# Fitting a nanobody to a ChrR-like cupin

The site on this ChrR-like cupin domain-containing protein posed a problem of mixed chemistry. Acidic side chains and exposed backbone lay beside leucines and aromatic rings, so a binder had to cover greasy surface without stranding polar groups. All the structures and binding outcomes here came from computation, and none was measured.

Target: MQLANFNGIVSNLLDNITPVEITKGVSQYILWKNNDGKLTAIYKFEKNSKLPFLDEHNLFDEHIFVISGVFNDGNKKYKEGSFIINPKGTSHIPQSEEGCTILVTNE

Starting nanobody: EVQLVESGGGLVQAGGSLRLFCAASGFTVSDYPISWLRQAPGKRREWVALIRSSGTTRYADSVKDRFTISRDNAKNTVSLQMNSLKPEDTAIYFCARQNHDDGSLLNMVFDYWGQGTQVTVSS

Backbone model:
């Protein structure tokens, strides 16, 4: 009979994370990171928040899942449940008129 | 051993200026993005400014046009010139090194931090 192997499993609870305010109205909650620049994080956008400059993707593909609210990348609005891949070389201006919560990973 | 040490904090009247310094050791300061962040009493730590390896600078809206981040490669330091200071600028200021330069605030990750320097702006 094959046994489960739980060695190396990593977990985190959002409520235990102290956020960093990366700009007014936008909070970063790092769920996981490694030494190679990979990141899994939650970003909470308050109403009418906007990143203050062009957000570039020079090293990694960026994956975004909209957990709640409406994420606006400066070109399109993405409602709750949307999944977005921003390939290397793309850029955008993350913002939210109504507020949103997004999950971000990079590859 | 990588270290970052902030200095130059102090007490200043509103409208005044201060210059903060971040001395780096164990790495070449121009090889990594370096940021200043700050934490006011009872508040979350917030990003203030960064300088990329290329020398490109970025600022939070709250400090744009009042603060200037710069780098002195010969001294291996980053500095933050703070002008037109307001009571709202009162905080402990930290410098921090990012481990990569993706150019994204949605991928801003710091692997080393200084211990901080206190800035107090009186009204």
């Amino acid at each position: 009979m094959q046994l489960a192997n739980f060695n190396g499993i990593v977990s985190n609870l959002l409520d235990n994370i102290t956020p960093v305010e990366i700009t007014k109205g936008v909070s970063q909650y790092i769920l996981w990171k490694n030494n190679d620049g990979k990141l899994t994080a939650i970003y909470k956008f308050e109403k009418n928040s906007k990143l203050p400059f062009l957000d570039e993707h020079n090293l990694f593909d960026e994956h975004i899942f909209v957990i709640s609210g409406v994420f606006n990348d400066g070109n399109k609005k993405y409602k709750e449940g949307s999944f977005i891949i921003n390939p290397k070389g793309t850029s955008h201006i993350p913002q939210s008129e109504e507020g949103c919560t997004i999950l971000v990973t990079n590859e | 051993e990588v270290q970052l040490v902030e200095s130059g904090g102090g007490l200043v009247q509103a409208g005044g200026s201060l210059r903060l310094f971040c001395a780096a050791s164990g790495f070449t300061v121009s090889d990594y993005p370096i940021s200043w962040l700050r934490q006011a009493p009872g508040k979350r730590r917030e990003w203030v400014a960064l300088i990329r390896s290329s020398g490109t600078t970025r600022y939070a809206d709250s400090v744009k046009d009042r603060f200037t981040i710069s780098r002195d490669n010969a001294k291996n330091t980053v500095s933050l010139q703070m002008n037109s200071l307001k009571p709202e600028d009162t905080a402990i200021y930290f410098c921090a090194r990012q481990n990569h330069d993706d150019g994204s605030l949605l991928n801003m990750v710091f692997d080393y931090w200084g211990q901080g320097t206190q800035v107090t702006v009186s009204s």

Numbering runs sequentially along each chain and follows no antibody scheme. Each mutant was made from the baseline, meaning the best design up to that point.

## The middle of CDR3

The first mutant combined S53P in CDR2 with L105I and N107Q in CDR3. Ser53 had no stable contact, Leu105 lay against target Leu51, Pro52 and Phe53, and Asn107 hydrogen-bonded to target Asn106. With these mutations, the complex was predicted to form more readily, and all three entered the baseline.

Pro53 stayed off the interface. Ile105 traded target Pro52 for packing against Ile22 and Asp55, while Gln107 kept its hydrogen bond, added another to target Glu62 and touched target Leu39. The longer amide's reach may have helped, but no mutation was isolated.

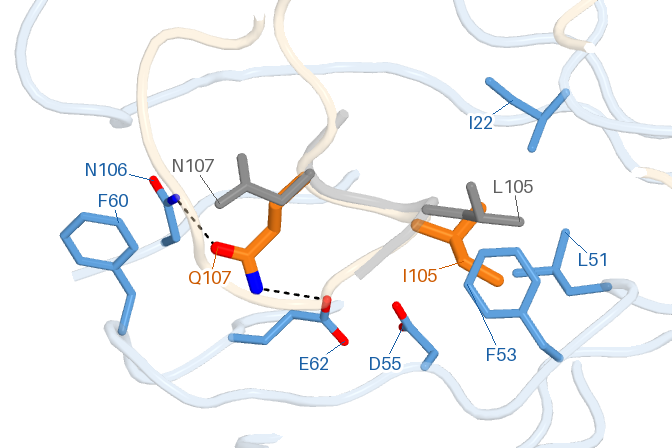
L105I and N107Q, with old side chains gray, new ones orange, and target residues including Ile22, Phe53 and Glu62 blue. Only one of the repeated predictions is pictured each time, with dashes for its possible hydrogen bonds; the description keeps to bonds found in a majority of the models.

Next came D101L, G103E and Q107W. Asp101 grazed target Leu59, Gly103 shared a backbone hydrogen bond with target Glu56, and Gln107 bridged target Glu62 and Asn106. Against the baseline, the set was predicted to leave a much poorer binder.

Trp107 packed widely, but Glu103 sat near the like-charged target Glu56, and binder Asp102 lost backbone bonds to target Asn58. Repulsion and a displaced loop were both plausible causes.

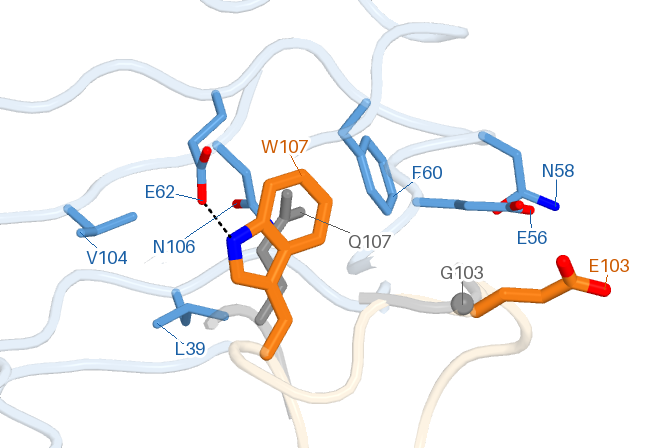
Q107W and G103E near target Glu56, Asn58, Phe60 and Glu62.

V109I lengthened a side chain resting on target Lys33 and Leu39. The variant was predicted to perform on par with the baseline, so valine stayed. Ile109 also reached target Gly37, suggesting that there was room for an extra carbon but little reward for it.

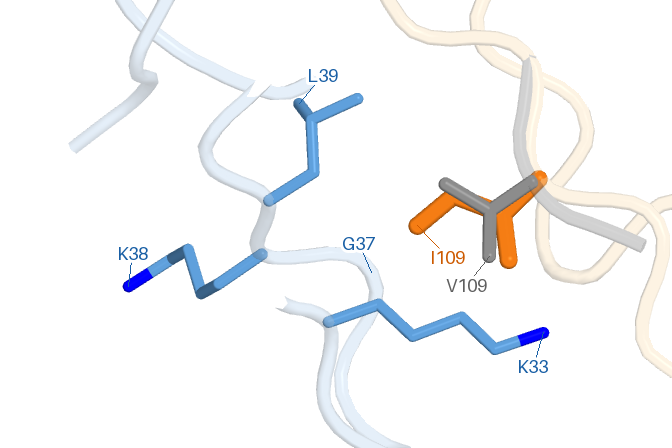
V109I beside target Lys33, Gly37 and Leu39.

Q107R put a positive charge in place of the amide bonded to target Glu62 and Asn106. The complex was expected to form about as readily, and glutamine was retained. Arg107 made a salt bridge to target Glu62, but the lost hydrogen bond to target Asn106 and reduced packing by binder Ile105 and Leu106 may have offset it.

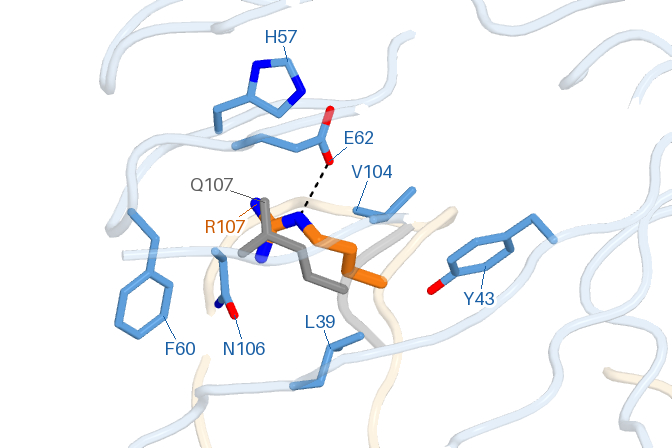
Q107R among target Leu39, Glu62, Val104 and Asn106.

I105L, L106F and V109A changed three hydrophobic residues. Ile105 touched target Ile22, Leu51 and Phe53, Leu106 sat among target Tyr43, Leu51, Asp55, Glu62 and Pro94, and Val109 covered target Lys33 and Leu39. Together they were predicted to make a poorer binder than the baseline.

Leu105 kept similar contacts and Phe106 reached target Phe45, Ile102 and Val104, while Ala109 hardly met the surface. Crowding by the ring or lost packing at the alanine could have been responsible.

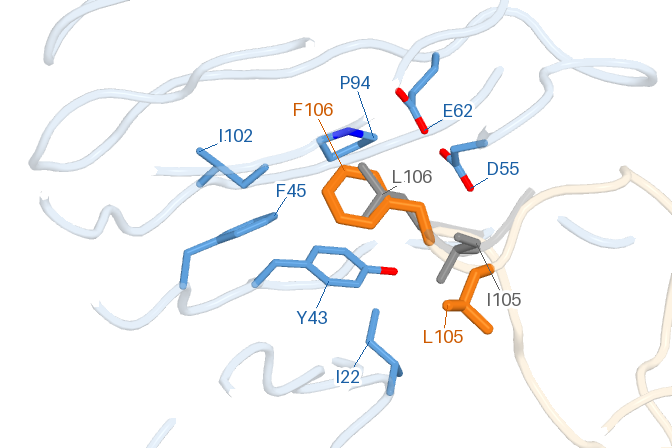
L106F and I105L with target Ile22, Tyr43, Phe45 and Pro94.

D101H, G103A and L106Y replaced the aspartate skimming target Leu59, the glycine bonded to target Glu56, and the leucine in the pocket by target Tyr43. This variant performed far worse than the baseline in the prediction. No reliable binding geometry emerged, so an overfilled pocket or a strained turn remained guesses.

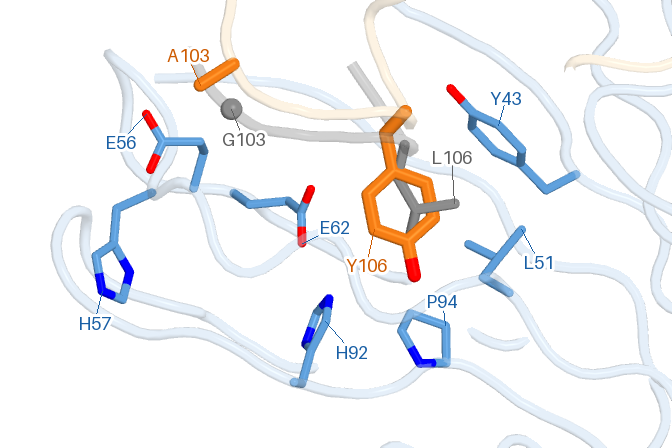
L106Y and G103A with target Tyr43, Glu56, Glu62 and His92.

## CDR2 and the target's Glu56 to Phe60 stretch

R52S, D102F and I105V spanned two binder loops. Arg52 in CDR2 formed a salt bridge with target Glu56, Asp102 hydrogen-bonded to the backbone of target Asn58, Leu59 and Phe60, and Ile105 lay on the patch around target Phe53. With these changes, the complex was predicted to form far less readily.

Neither Ser52 nor Phe102 held a lasting contact, and Val105 no longer reached target Ile22. Losing two polar anchors at once was the likeliest explanation.

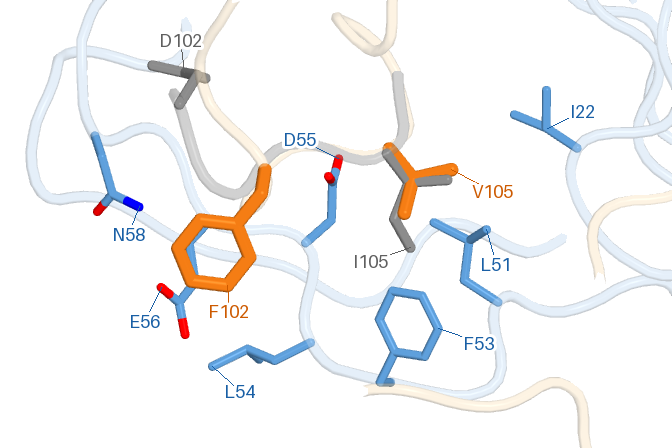
I105V and D102F near target Ile22, Phe53, Glu56 and Asn58.

R52N, D102Q and Q107H put other polar residues at the salt bridge to target Glu56, the grip on the target's Asn58 loop and the link to target Glu62. They were predicted to leave a much weaker binder than the baseline. The nanobody could not be placed with confidence, which hinted that polarity alone did not replace the original charges and shapes.

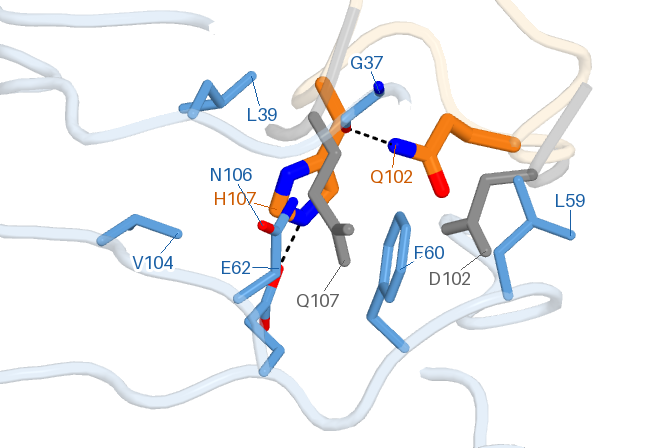
D102Q and Q107H with target Leu59, Phe60, Glu62 and Asn106.

## The pocket and its rims

F110D altered a CDR3 residue whose only contact was a hydrogen bond from its backbone to target Lys33. The variant was computed to perform far worse than the baseline and had no dependable pose. Target contacts did not explain this, though the ring may have supported CDR3 from within the nanobody.

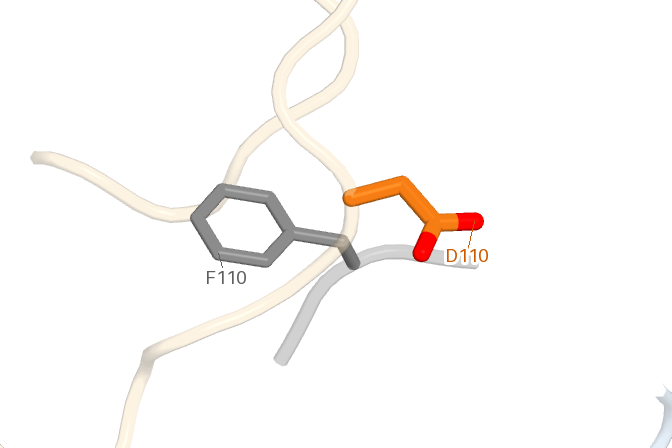
F110D, with no target residue close enough to be drawn.

L106R put a charge where leucine had packed against target Tyr43, Leu51 and Pro94, as well as the acidic Asp55 and Glu62. With arginine there, the complex was expected to form much less readily. No trustworthy arrangement was found. Despite the nearby acids, the pocket probably could not house such a long, strongly hydrated side chain.

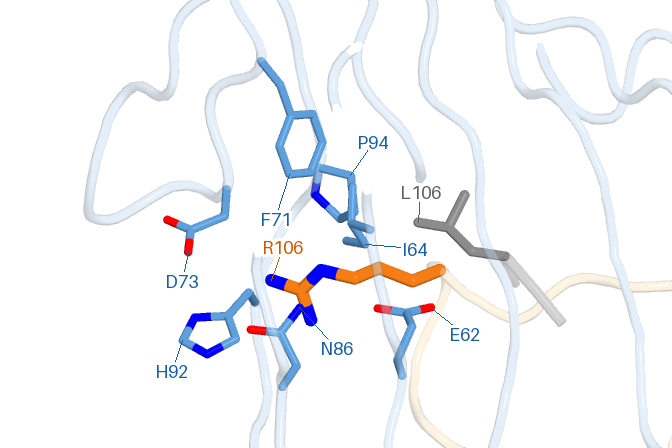
L106R among target Glu62, Phe71, Asp73 and His92.

I105Y placed a phenol where isoleucine met target Ile22, Leu51, Phe53 and Asp55. Relative to the baseline, it was predicted to give a poorer binder.

Tyr105 hydrogen-bonded to the backbone of target Ile22 and added packing on target Thr23 and Pro52. However, binder Leu106 lost its packing on target Glu62, as did Gln107 on target Asn106. The large ring may have gained its contacts by shifting its neighbors.

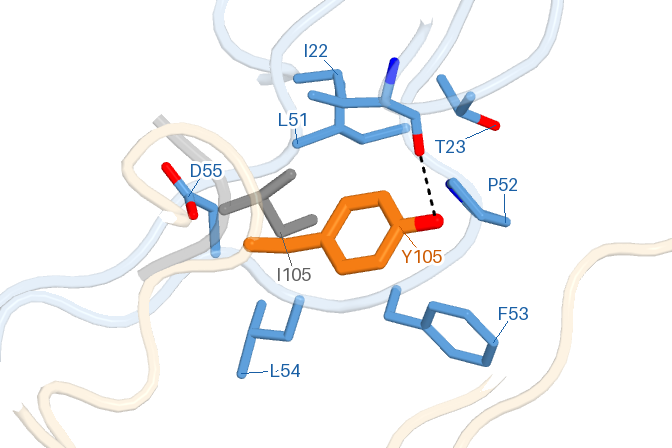
I105Y against target Ile22, Thr23, Pro52 and Phe53.

H100Q, Q107Y and F110W came together. His100 bonded to the backbone of target Asp36 and Gly37, Gln107 to target Glu62 and Asn106, and the Phe110 backbone to target Lys33. The variant's modelled performance was worse than the baseline's.

Gln100 lost the bond to target Gly37, Tyr107 exchanged glutamine's bonds for one to the backbone of target Thr105, and Trp110 touched target Val20. The added packing apparently did not repay the altered hydrogen bonding.

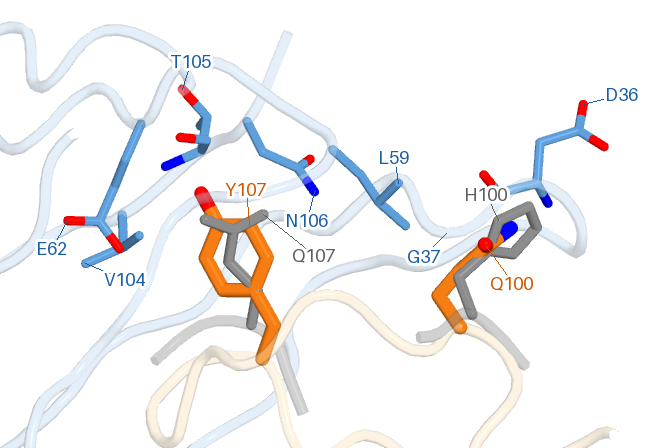
Q107Y and H100Q with target Asp36, Gly37, Glu62 and Thr105.

Q107P removed the amide linking target Glu62 and Asn106. The complex was then predicted to form far less readily. There was no credible pose to inspect, but proline lacks both a polar side chain and a backbone NH, and it may also have bent the loop.

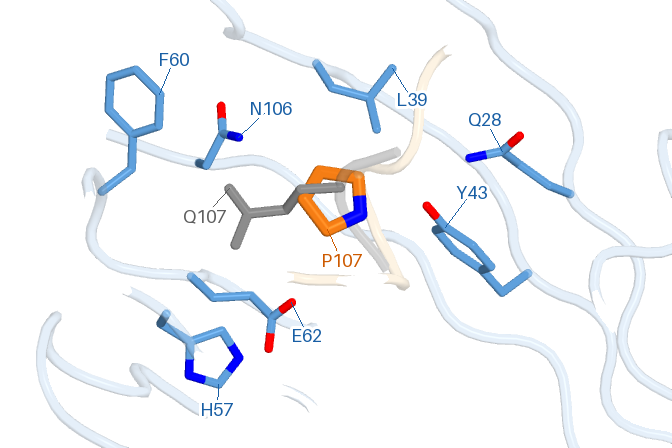
Q107P near target Leu39, Glu62 and Asn106.

## CDR3 from Asn99 onward

In the N99T, S104F and I105Y mutant, the outgoing Asn99 had bonded to the backbone of target Asn34, Ser104 had bonded to target Asp55 and Glu56, and Ile105 had covered the target's Phe53 patch. The trio was predicted to leave a far poorer binder than the baseline, and its placement was uncertain. Tyr105 alone had cost less, suggesting further harm from replacing one or both small polar residues.

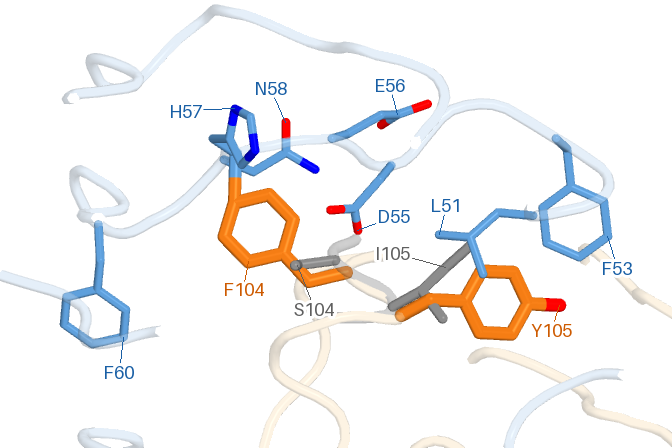
I105Y and S104F with target Phe53, Asp55 and Glu56.

H100K, I105L and Q107P changed the residues facing target Asp36, Phe53 and Glu62, respectively. This variant was expected to perform much worse than the baseline. Its contacts could not be read reliably. Pro107 had done the same alone, so the result said little about the other two mutations.

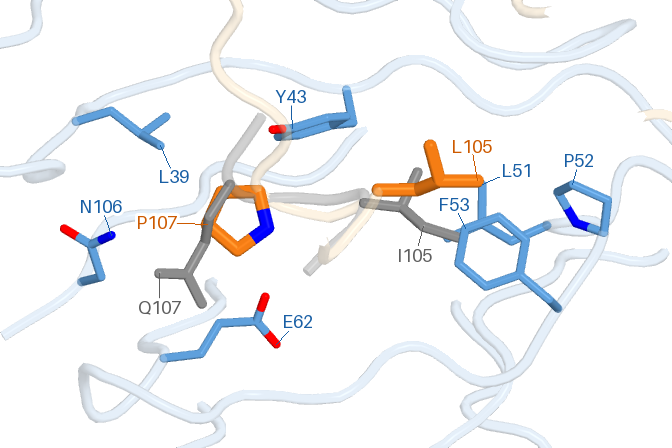
I105L and Q107P with target Leu51, Phe53, Glu62 and Asn106.

D101N neutralized a side chain that only brushed target Leu59. After this mutation, the complex was predicted to form much less readily.

Asn101 still brushed that leucine, but binder His100 lost its packing there and Asp102 lost backbone bonds to target Asn58. The same losses had appeared in the mutant carrying Leu101, so the aspartate may have held this turn in shape for its neighbors.

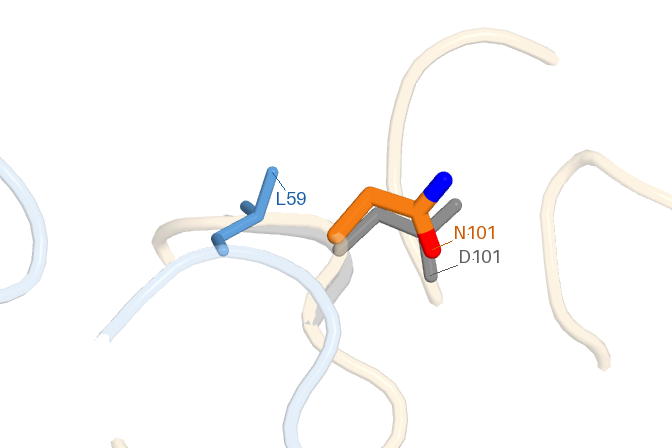
D101N beside target Leu59.

D102Q, G103R and S104N rewrote the turn in which Asp102 held the target's Asn58 loop, Gly103 paired with target Glu56, and Ser104 bonded to target Asp55. Against the baseline, the predicted result was a much poorer binder.

Gln102 bonded to target Gly37 instead, and Asn104 to target Glu62. Arg103 formed a salt bridge with target Glu56 while binder Arg52 lost its own. The new bonds seemed to displace an existing network more than add to it.

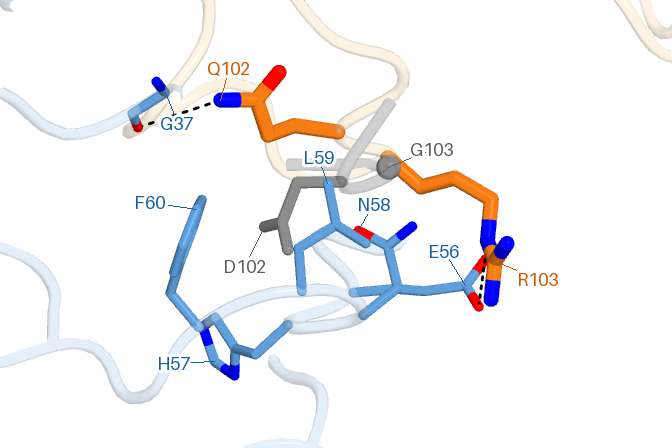
D102Q and G103R near target Gly37, Glu56, Asn58 and Leu59.

I105H brought an imidazole to the spot where isoleucine touched target Ile22, Leu51, Phe53 and Asp55. The variant was predicted to perform better than the baseline and replaced it.

His105 kept the hydrophobic contacts and hydrogen-bonded to the backbone of target Ile22. Binder Arg58 gained a bond to the backbone of target Leu54, and the Leu106 backbone gained one to target Gln28. Tyrosine had also bonded to target Ile22, so histidine's advantage may have been its smaller ring, which left Gln107's packing intact.

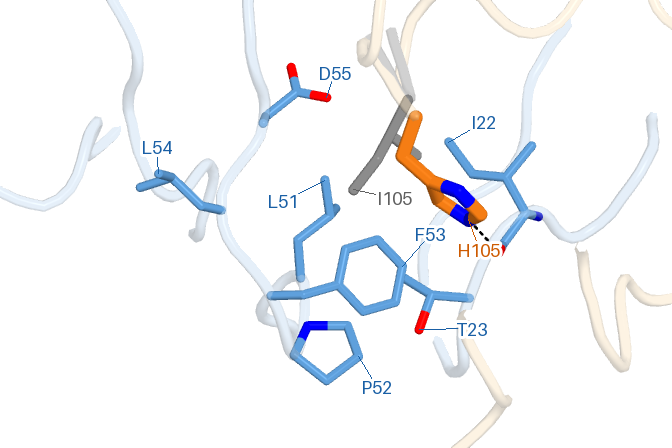
I105H against target Ile22, Leu51, Phe53 and Asp55.

## The whole interface

The best design carried S53P, L105H and N107Q. It was predicted to bind far better than the starting nanobody, with a confidently modelled interface.

Final nanobody: EVQLVESGGGLVQAGGSLRLFCAASGFTVSDYPISWLRQAPGKRREWVALIRPSGTTRYADSVKDRFTISRDNAKNTVSLQMNSLKPEDTAIYFCARQNHDDGSHLQMVFDYWGQGTQVTVSS

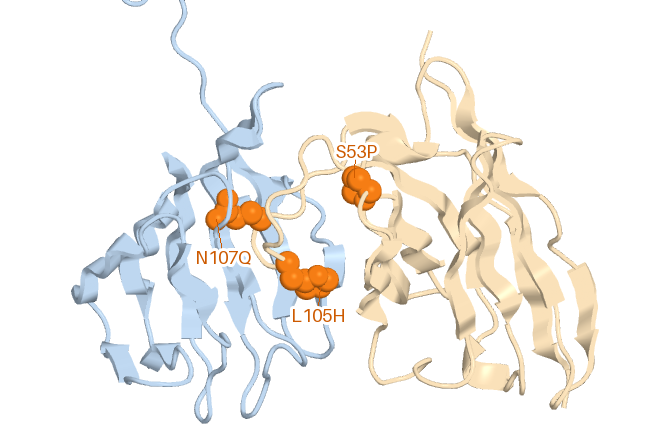
The final complex, with the target pale blue, the binder pale orange, and side chains that differ from the start as orange spheres.

CDR3 carried most of the modelled interface, often through backbone hydrogen bonds. It was supported by Arg52's salt bridge to target Glu56 and by framework residues Arg44, Arg45 and Trp47, which were never varied.

The predictions favored a compact ring at binder position 105 that could both pack and hydrogen-bond, leucine in the pocket at 106, and a flexible partner for target Glu62 at 107, either glutamine or arginine. Valine or isoleucine suited 109. They also favored keeping Asp101 and Phe110, although neither side chain did much against the target directly. The case for keeping Asn99, His100 and the Asp102 to Ser104 turn rested on combined mutations.

The single changes they disfavored were tyrosine at 105, arginine at 106, proline at 107, an acid at 110 and loss of the charge at 101. Extra contacts tended not to improve predicted binding when they disturbed the loop's existing hydrogen bonds.